The target is an XRE family transcriptional regulator from Eubacterium, or possibly one domain of it.

Target sequence: MFYYNIKESGKRIKELRKAKGLTQEKLSEKIGISCQGLKMIECGINGARIDTFVYLAEVLDTTIDYLVLGRSCMVIDDE

We start from a minibinder of 92 residues: SRAEEIQSRIADLARENGFGDKARLFAELAARYGEEEAEKEMAKRFSAEEARKAVELAKLLFPFFDLVGDGGEDVDEDKAERILDAVERIFQ

Computed backbone of the complex, before any changes:
Amino acid sequence: MFYYNIKESGKRIKELRKAKGLTQEKLSEKIGISCQGLKMIECGINGARIDTFVYLAEVLDTTIDYLVLGRSCMVIDDE
Amino acid sequence: SRAEEIQSRIADLARENGFGDKARLFAELAARYGEEEAEKEMAKRFSAEEARKAVELAKLLFPFFDLVGDGGEDVDEDKAERILDAVERIFQ
């Protein structure tokens, strides 16, 4: 079942950041938090704030749903 | 790796004791205003004991994060173990 696991969320952030070729310094700069704050999020000491997840999803080209819950978005064609 | 295991243990201890957010706040204040001013601000917002513990935790964690780094370089496991022991003492 999907739930917010702070440690797994941090791992997904780190994996996506590395896949984009971004350092922690560069990503933290882009999302407007300290590098130490990003390190704490990635290692699971802190959960990210909702506004930080918004910026992370944008910069990492993913969804908040994936970052928080690990839920892959299925494409649903609805009106 | 052993360093990732130690990092995970430290994260568990900080989160279980409610100090992760306080340590993050101190780090952000220290980056912006310097450590002396950050310590003063922490003491205004929290009890003296809570502020002291949060500052100690942050000061232990940030050298540790520098050791592990982004690139996954070799980590001195003995130093990492000592950092874990110190973190455990904060919450003992």
């Amino acid at each position: 079942m999907f739930y917010y696991n702070i440690k797994e969320s941090g791992k997904r952030i780190k994996e996506l950041r590395k896949a984009k070729g971004l350092t922690q310094e560069k990503l933290s700069e882009k999302i407007g938090i300290s590098c130490q704050g990003l390190k704490m999020i990635e290692c699971g000491i802190n959960g990210a704030r909702i506004d930080t997840f918004v910026y992370l999803a944008e910069v990492l080209d993913t969804t908040i749903d994936y970052l928080v819950l690990g839920r892959s978005c299925m494409v649903i064609d609805d009106e | 790796s052993r360093a990732e295991e130690i990092q995970s243990r430290i994260a568990d201890l900080a989160r279980e004791n409610g100090f992760g957010d306080k340590a993050r706040l101190f780090a952000e204040l220290a980056a912006r205003y310097g450590e002396e001013e950050a310590e003063k601000e922490m003491a205004k917002r929290f009890s003296a004991e809570e502020a002291r513990k949060a500052v100690e935790l942050a000061k232990l964690l940030f050298p540790f994060f520098d050791l592990v780094g982004d690139g996954g370089e070799d980590v001195d496991e003995d130093k990492a173990e000592r950092i874990l022991d110190a973190v455990e003492r904060i919450f003992q």

The site centres on the target's helical stretch from Q36 to C43 and the loop that follows, G44 to G47. Here M40, C43 and I45 offer nonpolar surface, with the target's S34 and its positively charged K7, R17 and K39 around them. The starting binder meets this site with helices 1, 2 and 4 and a loop.

Every structure and binding outcome here is computed, and none is measured. Each step makes a substitution in the best design so far and is judged against that design.

## Step 1: D66L

After D66L, does the binder attach to the target better than before?

Prediction: No, it attaches less well. D66, on binder helix 4, forms a salt bridge with the target's K39. Leucine is similar in size but has no charge to offer a lysine. The variant has no reliable modelled placement, so blaming the lost pairing is an inference.

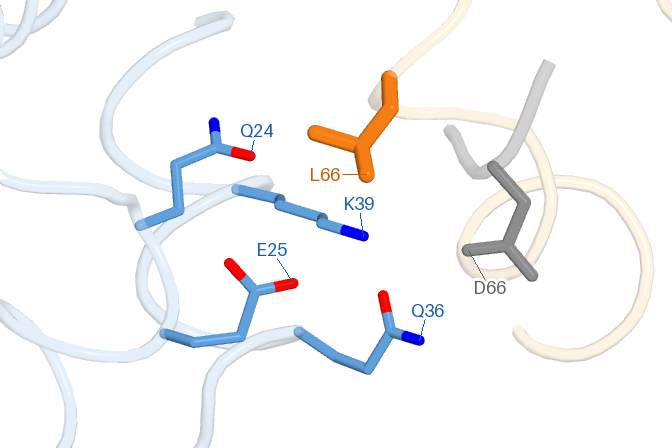
D66L laid onto the earlier design's pose, with the old side chain gray, the new one orange, and target residues including Q36 and K39 blue. Each close-up shows one of several predicted models, with close polar atoms joined by dashes; the text goes by what most predictions agree on, which may be fewer bonds.

## Step 2: L61Y

Does L61Y improve complementarity at the interface?

Prediction: No, binding worsens. L61, on binder helix 4, rests against the target's I45, a natural match of aliphatic side chains. Where the tyrosine would sit is uncertain, but its rigid ring and polar hydroxyl may fit that nonpolar spot poorly.

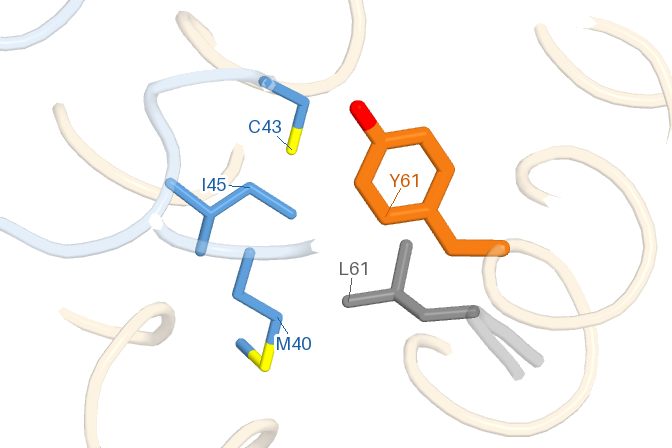
L61Y beside the target's M40, C43 and I45.

## Step 3: G20Y

Does G20Y make this a weaker binder?

Prediction: Yes, weaker. G20, on binder helix 2, only grazes the target's M40, I45 and N46. A glycine can look like space waiting to be filled, yet having no side chain may be what lets the target come close. Tyrosine plausibly crowds it, though no dependable complex shows this.

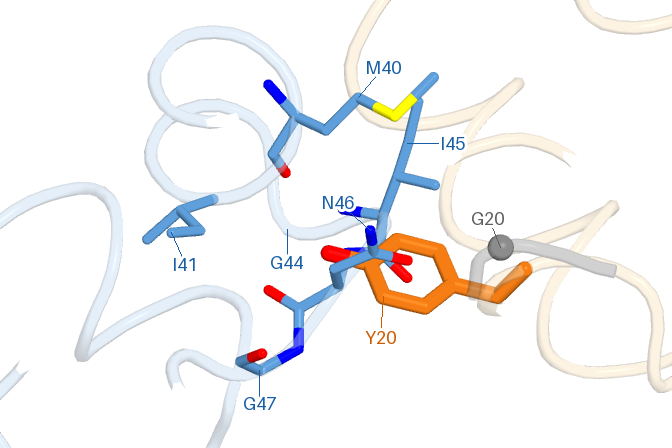
G20Y laid onto the earlier design's pose, near the target's M40, I45 and N46.

## Step 4: D66S

Can you say whether the binder attaches better after D66S?

Prediction: No, it attaches less well. Serine keeps this helix 4 position polar but cannot reproduce aspartate's salt bridge with the target's K39, and its own contacts are unresolved. Since leucine also loses ground, the starting design seems to benefit from the charge itself.

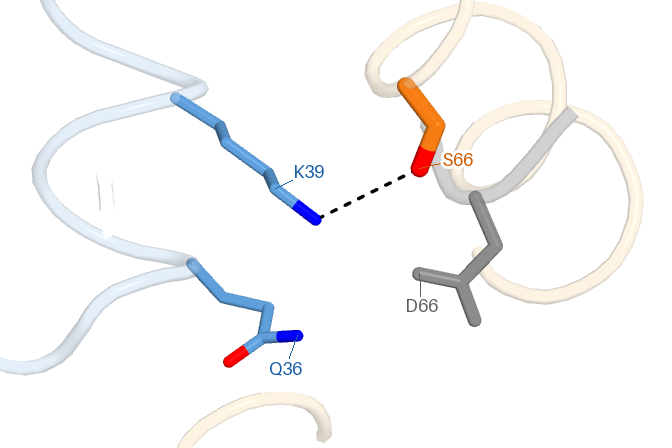
D66S with the target's Q36 and K39.

## Step 5: A11L

Does A11L give a better fit to the target?

Prediction: No, binding worsens. The methyl group of A11, on binder helix 1, lies against the target's I45. With leucine, the binder finds no well-defined position. Both residues are nonpolar, so lack of room is the likelier explanation.

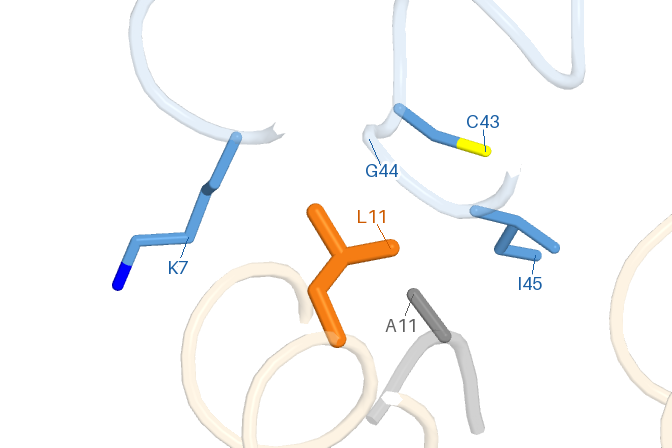
A11L among the target's K7, C43, G44 and I45.

## Step 6: A23Y

Does A23Y weaken the binder's hold?

Prediction: No, binding is about unchanged. A23, on binder helix 2, just brushes the target's M40. The tyrosine variant cannot be placed with confidence, so contacts do not explain why so much added bulk makes so little difference. Alanine stays.

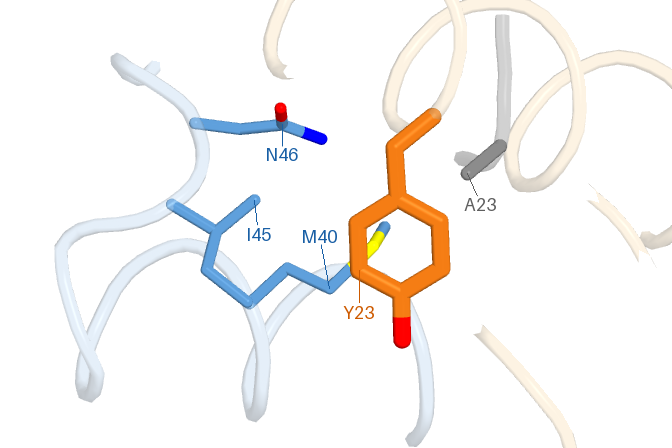
A23Y near the target's M40, I45 and N46.

## Step 7: E28K

With E28K, does the binder attach better?

Prediction: No, it attaches less well. E28, on binder helix 2, touches the target's S34. Lysine reverses the charge and cannot accept a hydrogen bond from serine as glutamate can. Either change might matter, but the variant's arrangement is too uncertain to tell.

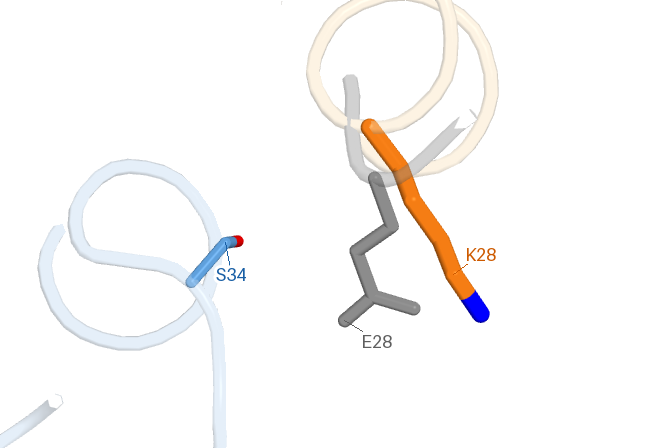
E28K next to the target's S34.

## Step 8: F65M

Does F65M improve complementarity with the target?

Prediction: No, binding stays about the same. F65, on binder helix 4, lies against the target's K39, C43 and I45. Methionine keeps K39 and C43 and trades I45 for M40, which the binder's L61 now reaches too. A flexible nonpolar chain apparently stands in for the ring, but without a gain it is not carried forward.

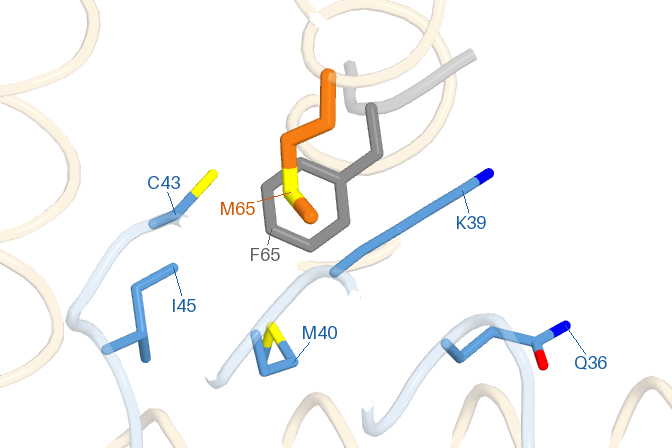
F65M with the target's K39, M40, C43 and I45.

## Step 9: F65R

Is the binder weaker with F65R?

Prediction: Yes, weaker. Arginine brings a positive charge to where phenylalanine covers the target's C43 and I45, right beside the positive K39. No trustworthy placement emerges. Given that methionine is tolerated, the likely cost is burying a charge next to a like one.

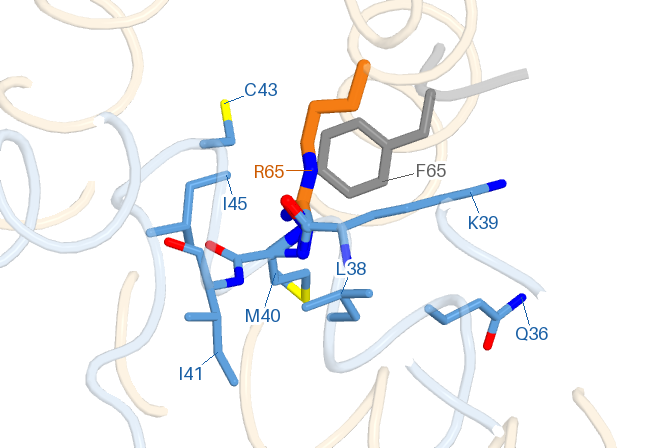
F65R facing the target's K39, M40, C43 and I45.

## Step 10: D70S

Would you expect the binder to attach better after D70S?

Prediction: No, it attaches less well. D70, in a binder loop, makes a salt bridge with the target's R17 and touches Q24. Serine is shorter and neutral, so it probably gives up that attraction, although its contacts cannot be read reliably.

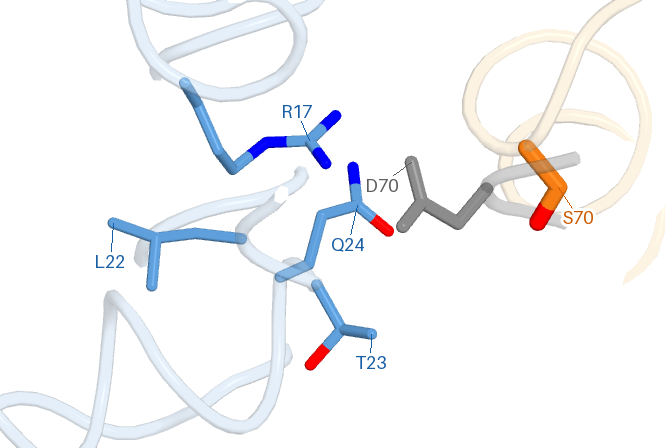
D70S near the target's R17 and Q24.

## Step 11: R24K

Does R24K improve the fit at the interface?

Prediction: No, binding is about unchanged. R24, on binder helix 2, leans on the target's G37 and M40, while lysine touches only M40. Neither forms a salt bridge, which suggests that both contribute mainly through their hydrocarbon stems. The starting design remains the best design so far.

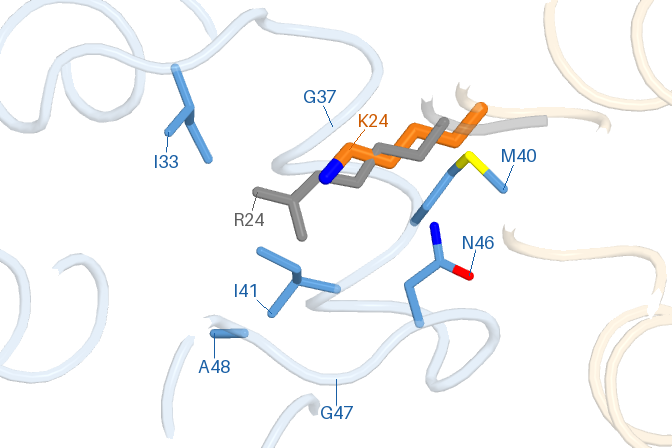
R24K with the target's G37, M40, I41 and N46.

## Step 12: A31D

Does A31D make this a weaker binder of the target?

Prediction: No, a far stronger one. A31, on binder helix 2, has no lasting contact with the target, whereas aspartate reaches its S34. A carboxylate plausibly suits this polar spot, though no hydrogen bond from it is modelled.

Elsewhere, the binder's R15 gains contact with the target's I45, and the binder's D70 with the target's K18. Meanwhile binder F62 leaves target M40, and binder D66 loses its salt bridge to target K39, so that bridge is not indispensable. The benefit may come from the whole interface settling differently. A31D is carried forward.

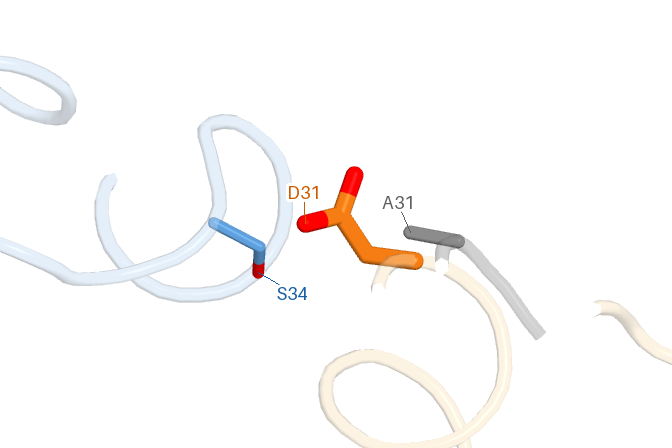
A31D beside the target's S34.

## Step 13: K79A

After K79A, does the binder attach better than before?

Prediction: Yes, it attaches better. Neither lysine nor alanine at this position on binder helix 5 steadily touches the target. Even so, the binder's D66 regains its salt bridge with the target's K39, while the binder's F65 loses contact with the target's I45.

The effect seems indirect. Alanine favors helices, and removing a positive charge may ease the approach to a lysine-rich site, but the contacts do not settle the cause. K79A joins A31D in the best design so far.

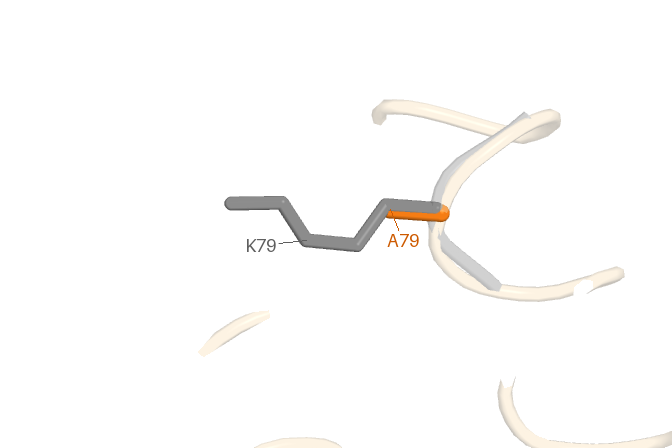
K79A, with no target residue close enough to be drawn.

## Step 14: F65K

Does F65K make the two surfaces more complementary?

Prediction: No, binding worsens greatly. The binder's F65 now sits against the target's K39, M40 and C43, and with lysine there is no convincing bound arrangement. Both positive residues tried here do harm while methionine does not, which points to a need for uncharged, nonpolar bulk.

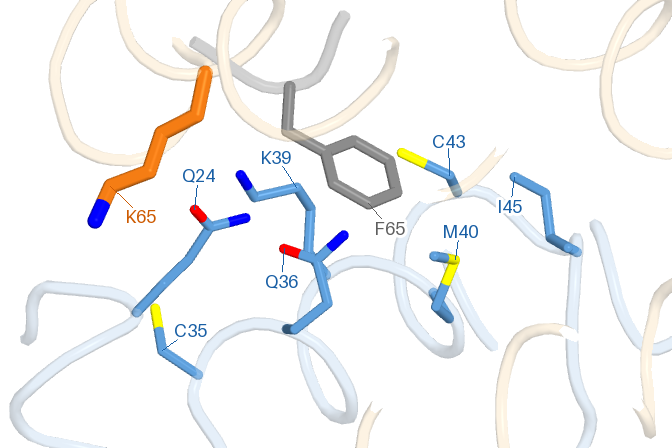
F65K among the target's K39, M40, C43 and I45.

## Step 15: A48G

Does A48G weaken binding?

Prediction: No, binding is much the same. This part of binder helix 4 makes no sustained contact with the target, before or after. Glycine can loosen a helix, but no such cost is apparent here. The substitution is not kept.

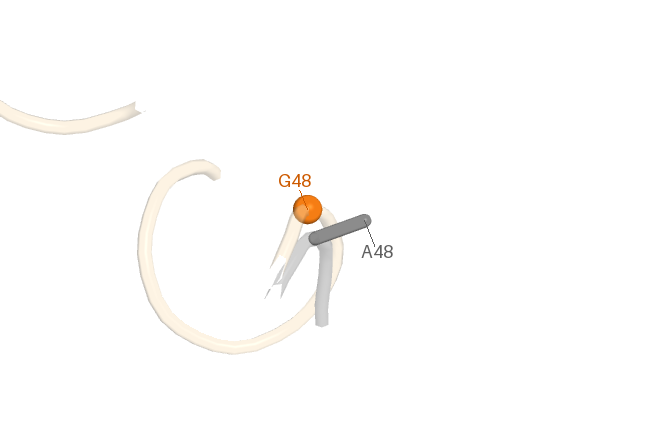
A48G, with no target residue near enough to show.

## Step 16: E28R

Can you say whether E28R helps the binder attach?

Prediction: No, it attaches far less well. In the best design so far, the binder's E28 rests on the target's S34 and hydrogen bonds to both its side chain and its backbone. Arginine's position is unresolved, but like lysine it is a positive donor replacing a negative acceptor. The loss may be larger than in step 7 because glutamate is now more closely engaged.

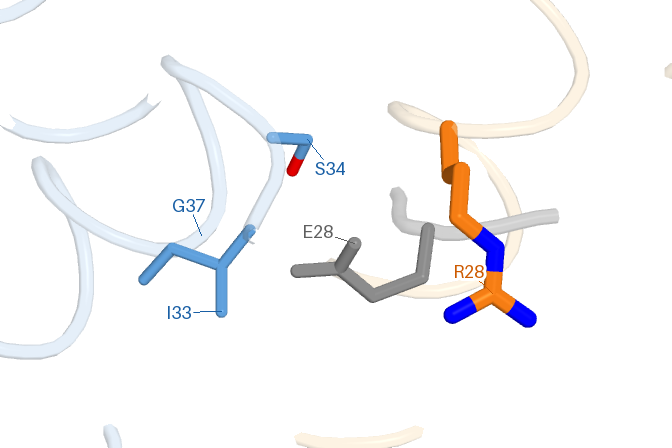
E28R with the target's I33, S34 and G37.

## Step 17: R24F

Does R24F improve complementarity at the interface?

Prediction: Yes, binding improves greatly. The binder's R24 at this point contacts the target's G37, M40 and N46. Phenylalanine keeps these and adds I41. The target's G37, lacking a side chain, plausibly leaves a hollow where a flat ring can lie among nonpolar neighbours without burying a charge. That would also fit lysine bringing no gain.

Along helix 2, binder A23 now settles against target M40, and binder E28 against target I33. The binder's D70 gains a salt bridge with the target's K14, while its D66 again loses the one with the target's K39. R24F is carried forward.

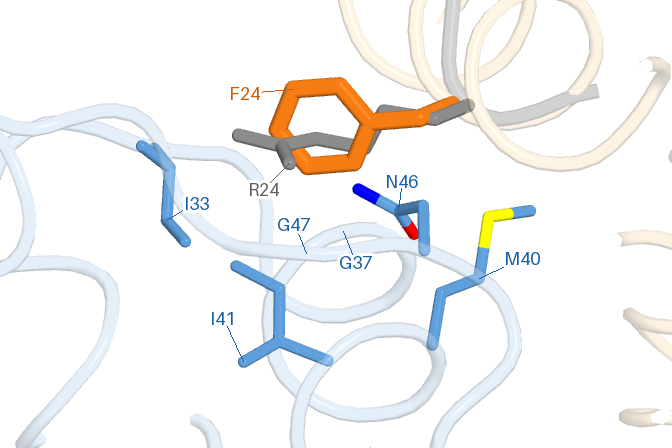
R24F beside the target's G37, M40, I41 and N46.

## Step 18: I90V

Is this a weaker binder after I90V?

Prediction: No, binding is about unchanged. Neither isoleucine nor the smaller valine, on binder helix 5, stays in touch with the target. The salt bridge from binder D70 to target K14 disappears, suggesting that this particular pairing adds little. Isoleucine stays.

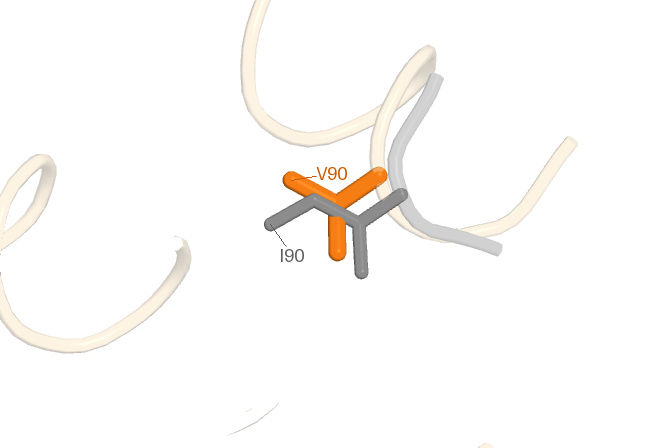
I90V, with no target residue within drawing range.

## Step 19: A11N

Does the binder attach better once it carries A11N?

Prediction: No, it attaches less well. The binder's A11 nestles against the target's G44 and I45. Asparagine keeps I45 and adds a hydrogen bond to the backbone of the target's C43. However, binder D12 loses its salt bridge with target K7, and binder R15 moves away from target I6 and from the like charge of K7.

A new hydrogen bond can evidently come with a net loss. Together with leucine in step 5, this suggests that a larger side chain here, polar or not, disturbs the seating of helix 1. Alanine is retained.

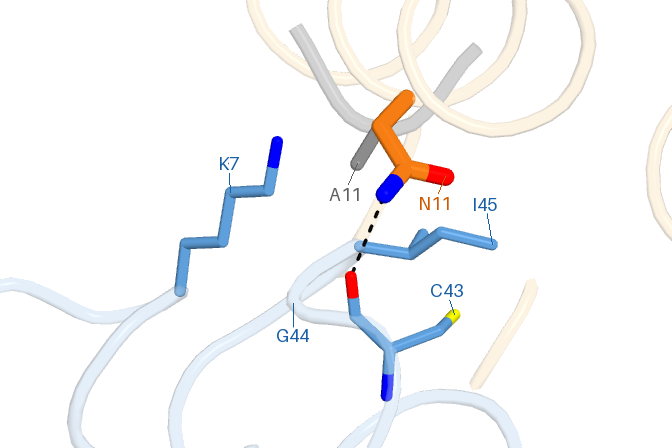
A11N with the target's K7, C43, G44 and I45.

## What does this target want from a binder?

The best design overall is R24F+A31D+K79A. It is predicted to bind far better than the start, with a confidently modelled interface.

Final sequence: SRAEEIQSRIADLARENGFGDKAFLFAELADRYGEEEAEKEMAKRFSAEEARKAVELAKLLFPFFDLVGDGGEDVDEDAAERILDAVERIFQ

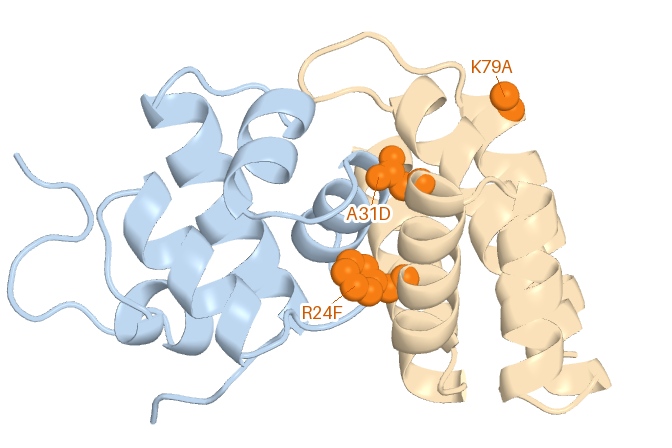
The whole final complex, with the target pale blue, the binder pale orange and the side chains of R24F+A31D+K79A as orange spheres.

At the centre, the predictions favor nonpolar cover for the target's G37, M40, I41, C43 and I45. On the binder, that means phenylalanine at 24, leucine at 61 and phenylalanine at 65, where methionine does about as well in the starting design. Where the binder approaches the target's loop around I45, they favor small residues: alanine at 11 and glycine at 20.

Around this centre they favor acidic side chains, with the binder's E28 and D31 facing the target's S34 and its D70 pairing with the target's R17. Binder D12 pairs with target K7, though it is never substituted directly. Aspartate is also preferred at binder position 66 in the starting design, even though its salt bridge is absent from the final one. Away from the interface, alanine does better than lysine at binder position 79, for reasons that remain uncertain.

The predictions argue against a positive charge at binder position 28 or 65, extra bulk at 11 or 20, tyrosine at 61, and removing the acid at 66 or 70. What they favor is a close-fitting nonpolar centre with a negatively charged rim.